Interviewer: What is the target?

Designer: A sigma-70 family RNA polymerase sigma factor from an Anaerolineales bacterium, possibly just one domain of it. The site is a largely helical surface, with a hydrophobic patch beside an acidic one.

Interviewer: The target sequence is: MTISQTTSPYTTLQEQTDEALAQLARQDYAAFAALYRRYVTRVYRYCYSQTGNGQDAEDCTSQTFLAALEQIGRFRGQGSFAAWLFGIARRRCQDVGRRQARRQEVDQPPEMVDTAFEELIGLSYRQELLGCVERRLRTMTADRQEVLRLRFWAGLSTKETARVMRKGESAVKMLLARAVADLRERCLDET

The starting binder, a nanobody numbered sequentially along its chain, is: QVQLVESGGALVQPGGSLRLSCAASGFTRIFSIMRWYRQAPGKEREWVAGMMLLGDITSYEDSVKGRFTISRDDARNTVYLQMNSLKPEDTAVYYCNVYGRNDYWGQGTQVTVSS

The two are predicted to dock like this:
Amino acid sequence: MTISQTTSPYTTLQEQTDEALAQLARQDYAAFAALYRRYVTRVYRYCYSQTGNGQDAEDCTSQTFLAALEQIGRFRGQGSFAAWLFGIARRRCQDVGRRQARRQEVDQPPEMVDTAFEELIGLSYRQELLGCVERRLRTMTADRQEVLRLRFWAGLSTKETARVMRKGESAVKMLLARAVADLRERCLDET
Amino acid sequence: QVQLVESGGALVQPGGSLRLSCAASGFTRIFSIMRWYRQAPGKEREWVAGMMLLGDITSYEDSVKGRFTISRDDARNTVYLQMNSLKPEDTAVYYCNVYGRNDYWGQGTQVTVSS
């Protein structure tokens, strides 16, 4: 029986919780790089779902992580690091979204992070479905759009989504149910 | 010190191919986006393609999707733009850009697509 063992710093970092890595990242760029690797695709997908194009999504993603690095000392370890990070991403994407009206094109929507979307919606994942979802999102209320984006492109839990949106967990569940019902109604191709 | 050196620009016929290279050094890769921009005479510089160096995320402007591919060689600190099915409207000076903590630009390489 061994009393203790030392593992590779990179292997050990990848195995640590987000909150442990966030504490280390105050003084250690390798810990921050580990958080970046965990979240960069989810942040990019969320930003893309807001901005509709790759350049703006890249800008928002980069600005999110630069702000996170600058503010990492302010993350108190209370609650989810993911919710804290996507709070930053939300603010950055809102700024870019206000400028989006100057651009005339919309890229194809990115793949959703959470495969449980099919189970929740009751629809098969397909490119046609993603196109319908993206079009319908543009006509929903802002809160319904955001709950879908945080849940299915950012991959946040209902609790984490509630924290980002500064709403009660019950309110988030109700918003999600309404948004899902709207998508089912508008995007089902019934015989 | 950040250095960006583009190469590979040339005169080609419509339908031809070129590969641009950007040798990039002296920056922290964790937050960096490597990008290609282009500027045609009398026009504003426009974004063409981007690659987030950590995470393997690439993106393209609509008019080049399926024709252009951004890639990298980490051992050489080089980013490439493979340009296929070139059209006269692709004629421009192509710039390599590193976006992150700071915004750095190369000197540009001329691509001309004409008969």

How do they meet?

Designer: In CDR1, the binder's Phe31 lies against target Phe32, Tyr36, Phe65, Leu66 and Leu69, while its Arg35 pairs with target Glu58 and Asp59. CDR2 reaches target Val40 and Tyr44, and CDR3 reaches Gln63. All structures and binding changes here are computed, not measured, and reflect how a structure prediction model rates each interface.

Interviewer: Each mutant faces the best design so far, the incumbent. What does Ile30→Leu/Gly50→Leu do to the binder?

Designer: It is predicted to be strongly deleterious. Ile30 in CDR1 rests on target Ala33, and Gly50 in CDR2 grazes Glu58. The mutant has no reliable pose, so crowding by the leucine at 50 is only a guess.

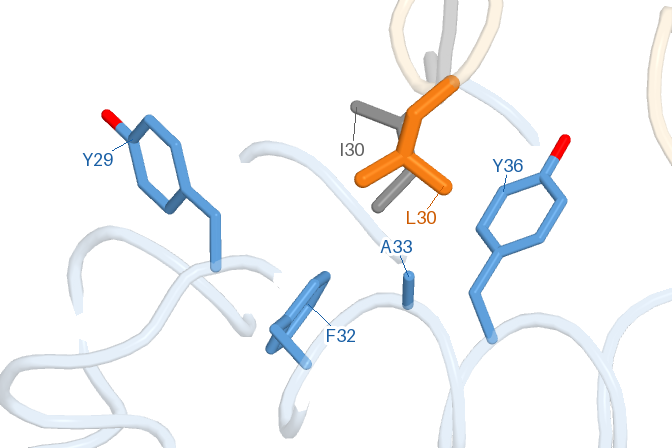
Ile30→Leu overlaid on the earlier pose near target Tyr29, Phe32, Ala33 and Tyr36, with the old side chain gray, the new orange and target residues blue. Here and below, any dashes link polar atoms that lie close in one sampled model; the text goes by what most predictions agree on, which may be fewer bonds.

Interviewer: And Arg35→Ser/Gly55→Pro?

Designer: The prediction is deleterious, with no dependable pose. Serine cannot replace Arg35's salt bridges to target Glu58 and Asp59. Proline may also strain CDR2, where Gly55 brushes target Val40.

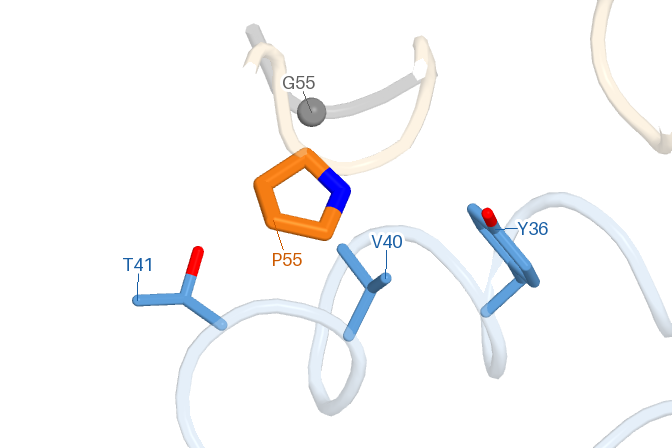
Gly55→Pro overlaid on the earlier pose near target Tyr36, Val40 and Thr41.

Interviewer: What about Ile33→Ser/Ser59→Leu?

Designer: That pair is predicted to be deleterious. In CDR1, Ser33 trades isoleucine's packing on target Glu58 and Ser62 for a hydrogen bond to Ser62. In CDR2, Leu59 trades a hydrogen bond to Glu58 for packing on it and Tyr44. The binder's Leu53 gains hydrophobic contacts, but its Phe31 leaves target Tyr36 and Leu66, which may cost more.

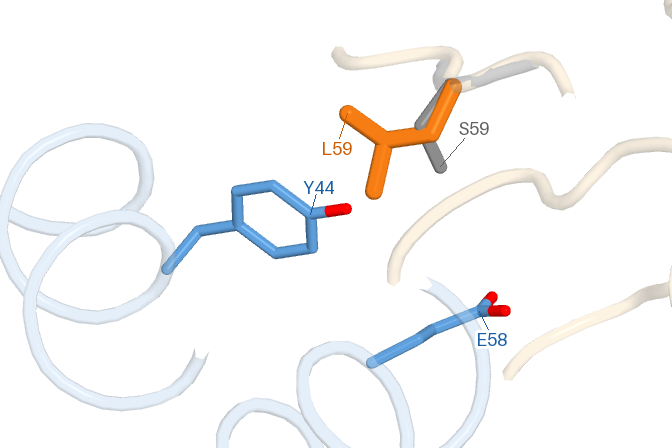
Ser59→Leu near target Tyr44 and Glu58, with the old binder overlaid on the new pose.

Interviewer: How does Arg29→Pro/Met52→Phe fare?

Designer: It is predicted to be beneficial and becomes the incumbent. Phe52 in CDR2 keeps methionine's contacts with target Glu58 and Thr61 and adds Val40, so the ring plausibly fills the space better. The pose shifts, bringing the binder's Leu53 onto target Tyr36 and Ser62. Position 29 makes no steady contact either way, though proline could help by stiffening CDR1.

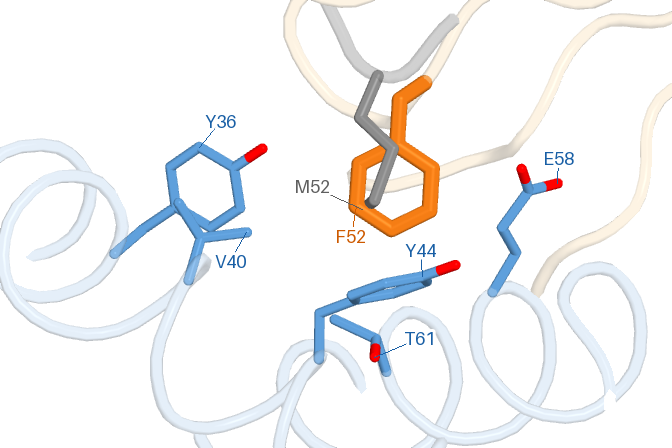
Met52→Phe among target Tyr36, Val40, Tyr44, Glu58 and Thr61.

Interviewer: Then Asp56→Tyr/Tyr99→Asn?

Designer: A strongly deleterious effect is predicted, and the placement is uncertain. Asp56 in CDR2 has no steady partner, whereas Tyr99 in CDR3 lies against target Asp59 and Gln63. Losing that broad ring is the likelier cause.

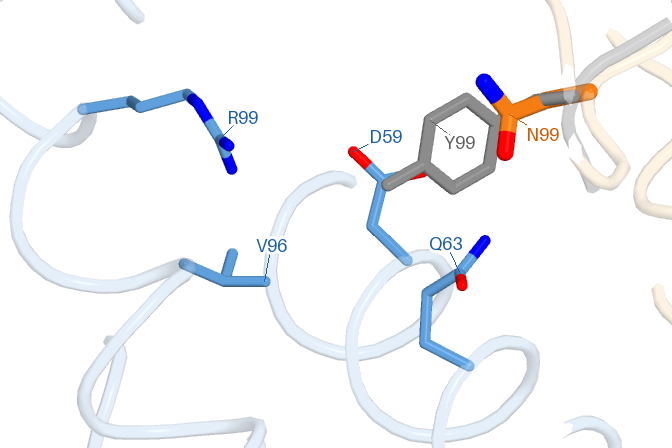
Tyr99→Asn near target Asp59, Gln63, Val96 and Arg99.

Interviewer: What happens with Ile33→Tyr/Leu54→Trp?

Designer: This mutant is predicted to be highly deleterious. Ile33 sits against target Glu58 and Ser62, and Leu54 in CDR2 against Tyr36. Large rings may not fit there, but no trustworthy pose emerges to show it.

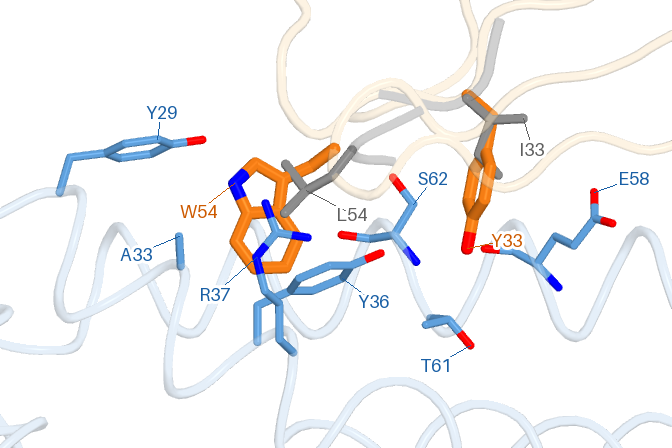
Ile33→Tyr/Leu54→Trp overlaid on the earlier pose near target Tyr36, Arg37, Glu58 and Ser62.

Interviewer: And Ser32→Pro/Tyr99→Trp?

Designer: Strongly deleterious, by prediction, again without a settled pose. Ser32 only skims target Ser62, but proline could distort CDR1 right beside Phe31. Tryptophan stays aromatic, yet is bulkier and lacks the hydroxyl of the tyrosine lying on target Asp59 and Gln63.

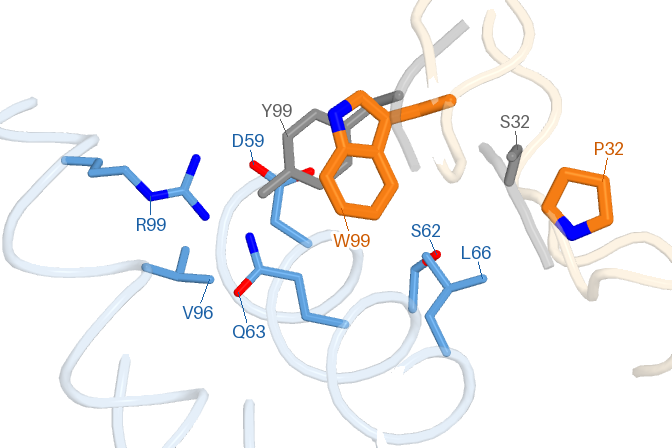
Ser32→Pro/Tyr99→Trp near target Asp59, Ser62, Gln63 and Leu66.

Interviewer: What of Ile33→Thr/Tyr99→Gly?

Designer: The predicted effect is heavily deleterious. Thr33 exchanges isoleucine's packing for a backbone hydrogen bond with target Ser62, and Gly99 hardly reaches Asp59 and Gln63. The pose shifts, and the binder's Phe31 loses target Tyr29, Ser62 and Phe65. A new backbone bond from its Gly100 to target Asp59 apparently cannot compensate.

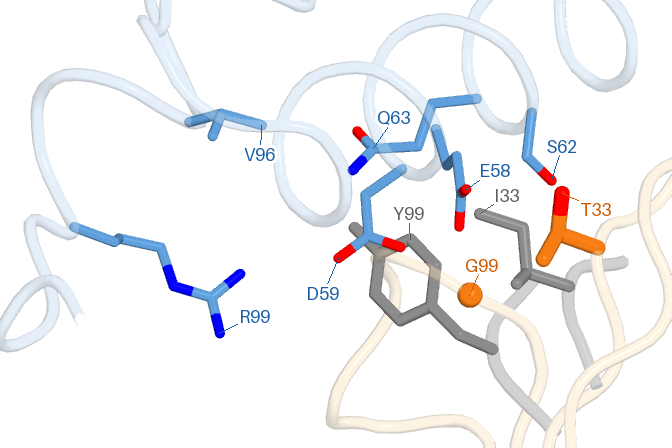
Ile33→Thr/Tyr99→Gly near target Glu58, Asp59, Ser62 and Gln63.

Interviewer: How about Ser32→Pro/Arg35→His/Ser59→Phe/Gly100→Ser?

Designer: Together they are predicted to be strongly deleterious, leaving no credible pose. Histidine is shorter than arginine and mostly uncharged, a poor partner for target Glu58 and Asp59. Gly100's backbone bond to target Gln63 may also suffer, as may the light touches of Ser32 and Ser59. No single swap can be blamed.

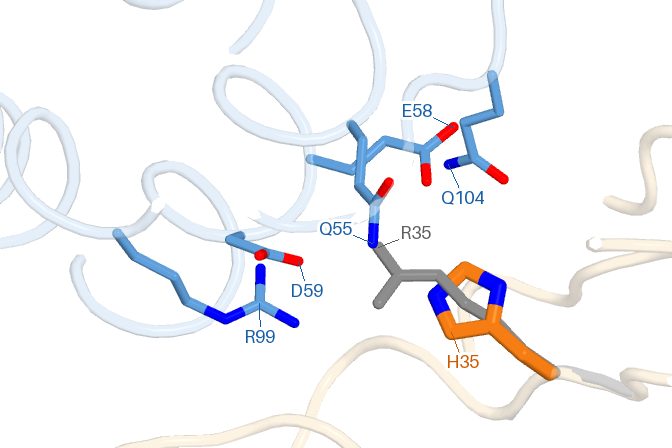
Arg35→His overlaid on the earlier pose near target Gln55, Glu58 and Asp59.

Interviewer: And Arg35→Tyr/Phe52→Lys/Asp56→Gln/Tyr99→Lys?

Designer: The model predicts a sharply deleterious result and cannot place the binder reliably. Asp56 has no steady contact to lose, but the other swaps remove Arg35's charge and the rings of Phe52 and Tyr99. The lysines apparently do not make up for that, despite the nearby target acids.

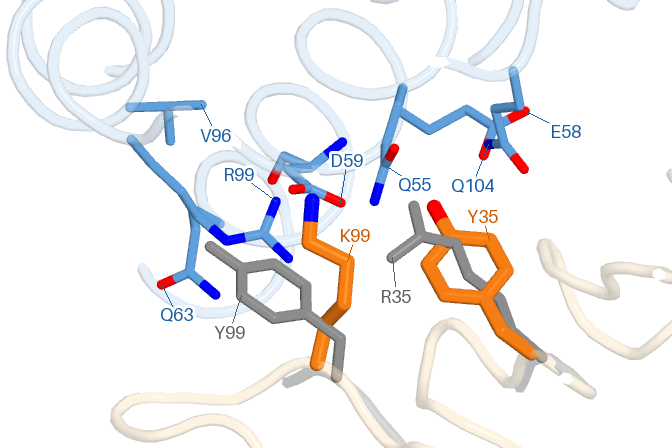
Arg35→Tyr/Tyr99→Lys overlaid on the earlier pose near target Gln55, Glu58, Asp59 and Gln63.

Interviewer: What does Leu54→Asp/Asn102→Gly do?

Designer: It is predicted to be beneficial, making it the new incumbent. Asp54 keeps leucine's contact with target Tyr36 and adds packing and a salt bridge with Arg37, a plausible gain from opposite charges. As the pose shifts, the binder's Ile30 settles on target Ala33 and Tyr36, though its Phe31 loses Ser62 and Phe65. Position 102 in CDR3 has no steady contact before or after, but an indirect contribution remains possible.

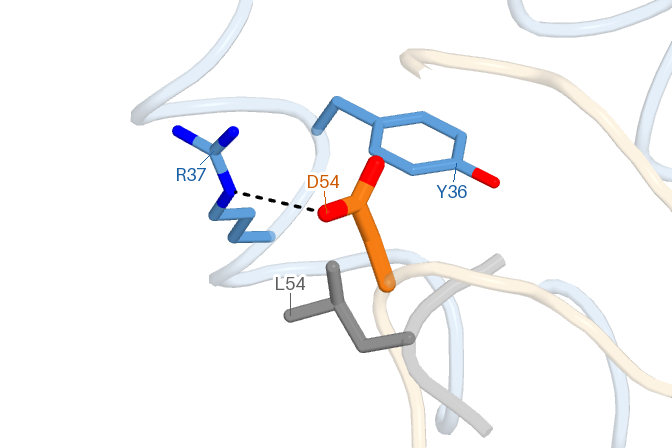
Leu54→Asp beside target Tyr36 and Arg37, with the old binder overlaid on the new pose.

Interviewer: Then Ile57→Tyr/Ser59→Tyr?

Designer: These CDR2 swaps are predicted to be strongly deleterious. Ile57 spans target Val40, Thr41 and Tyr44, whereas Tyr57 keeps only Tyr44. Tyr59 leans on target Glu58 without serine's hydrogen bond. The pose moves, suggesting that the rings fit poorly together.

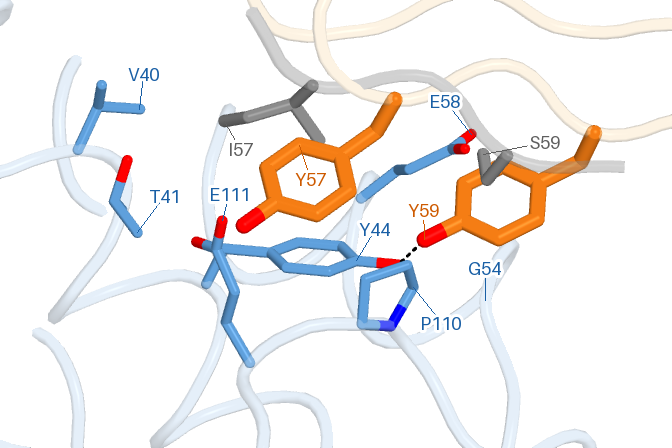
Ile57→Tyr/Ser59→Tyr near target Val40, Thr41, Tyr44 and Glu58.

Interviewer: What about Thr28→Ile/Ile33→Val/Gly55→Ser/Thr58→Lys?

Designer: The set is predicted to be beneficial and takes over as incumbent. Val33 keeps isoleucine's packing on target Glu58, Ser55 now brushes Val40 and Thr41, and binder positions 28 and 58 still lack steady contacts. These small changes explain little. The gain may come from CDR1, where Phe27 now meets target Tyr29 and Ile30 forms backbone hydrogen bonds with Tyr29 and Tyr36, although some contacts elsewhere are lost.

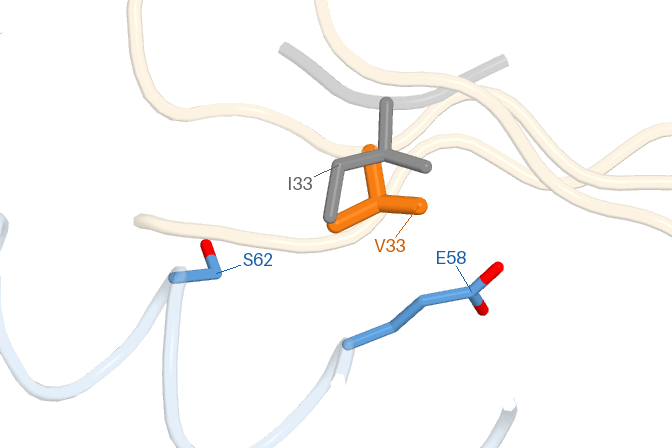
Ile33→Val beside target Glu58 and Ser62.

Interviewer: And Phe31→Leu/Val33→Ala/Phe52→Trp/Tyr99→Asn?

Designer: A strongly deleterious outcome is predicted, with no convincing pose. Leucine offers less surface to the target's hydrophobic patch, alanine offers less to Glu58, and asparagine lacks the ring that covers Asp59, Ser62 and Gln63. Tryptophan may overfill Phe52's space between target Val40, Tyr44, Glu58 and Thr61. Any could contribute.

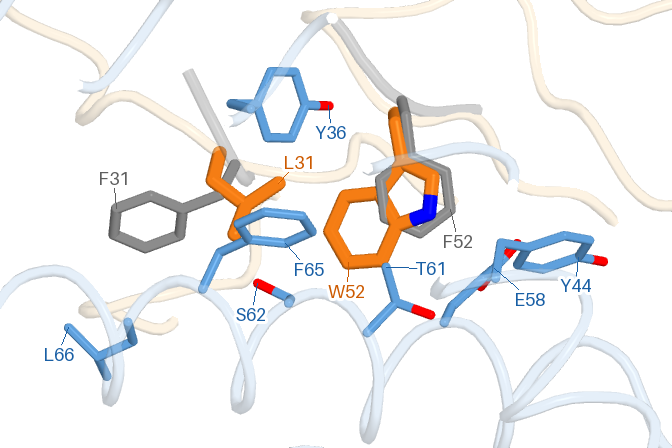
Phe31→Leu/Phe52→Trp overlaid on the earlier pose near target Tyr36, Tyr44, Thr61, Phe65 and Leu66.

Interviewer: How does Ile57→Val/Arg101→Asn fare?

Designer: It is predicted to be about neutral, so the incumbent stays. Val57 loses target Val40 but keeps Thr41 and Tyr44. In CDR3, Asn101 rests on target Leu66 just as arginine does, suggesting that the charge matters little there.

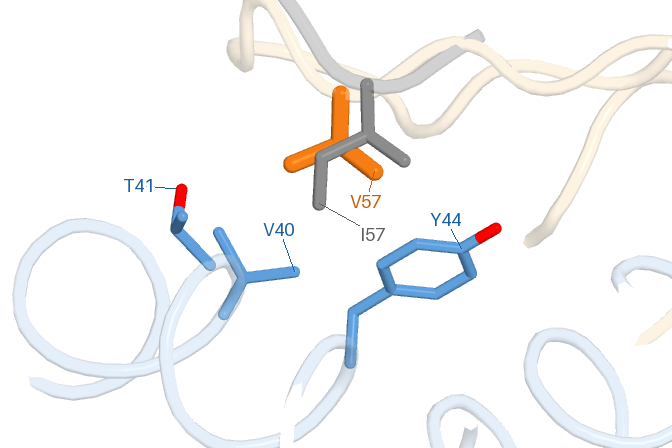
Ile57→Val beside target Val40, Thr41 and Tyr44.

Interviewer: And Leu53→Tyr/Ser59→Tyr?

Designer: The prediction is deleterious. Leu53's backbone hydrogen bond with target Tyr36 disappears, and Tyr53 finds no steady partner. Tyr59 gives up the bond to target Glu58 to lie on Tyr44. The binder's Arg101 gains a salt bridge with target Glu70, but CDR1 loses contacts with Tyr29 and Ala33, which may outweigh it.

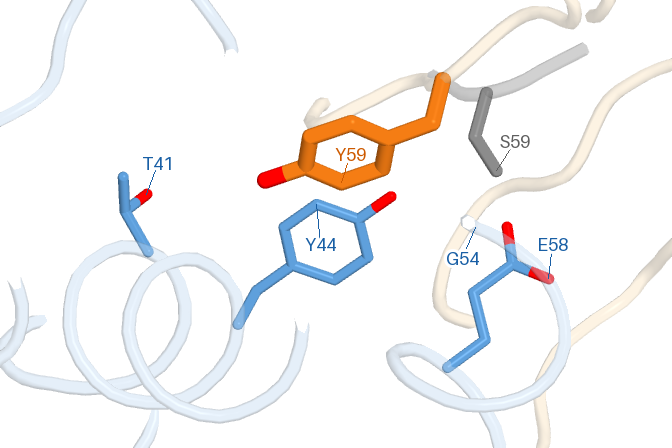
Ser59→Tyr near target Thr41, Tyr44, Gly54 and Glu58.

Interviewer: Which design comes out best overall?

Designer: The one combining Arg29→Pro/Met52→Phe, Leu54→Asp/Asn102→Gly and Thr28→Ile/Ile33→Val/Gly55→Ser/Thr58→Lys. Its interface is confidently modelled, and it is predicted to bind far better than the start.

Its sequence is: QVQLVESGGALVQPGGSLRLSCAASGFIPIFSVMRWYRQAPGKEREWVAGMFLDSDIKSYEDSVKGRFTISRDDARNTVYLQMNSLKPEDTAVYYCNVYGRGDYWGQGTQVTVSS

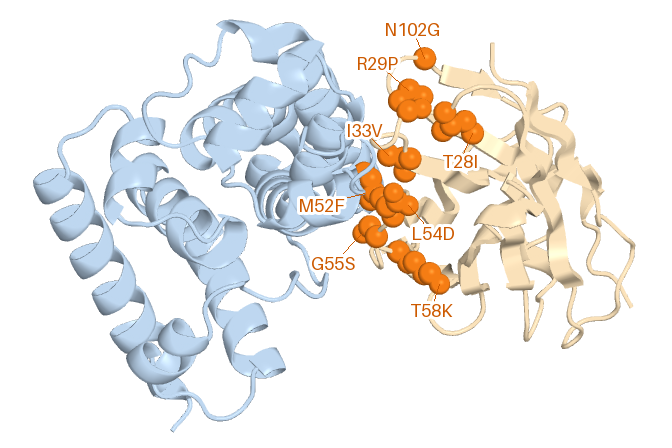
The final complex, with the target pale blue, the binder pale orange and side chains that differ from the start as orange spheres.

Interviewer: So what does this target want from a binder?

Designer: The predictions favor hydrophobic packing flanked by matched charges. On the binder, that means an aromatic Phe31 in the patch around target Tyr36 and Phe65, supported by Phe27 and Ile30, with Phe52 against target Val40 and Thr61 and Tyr99 across Asp59 and Gln63. A positive Arg35 suits target Glu58 and Asp59, while a negative Asp54 suits Arg37. Binder positions 33 and 57 favor modest branched hydrophobic residues, and 59 a small serine that can hydrogen bond to target Glu58.

Since the swaps come in groups, these preferences are inferences. Still, the predictions argue against replacing Arg35 or Tyr99, putting proline at binder position 32, or adding bulky rings at 33, 53, 54, 57 or 59.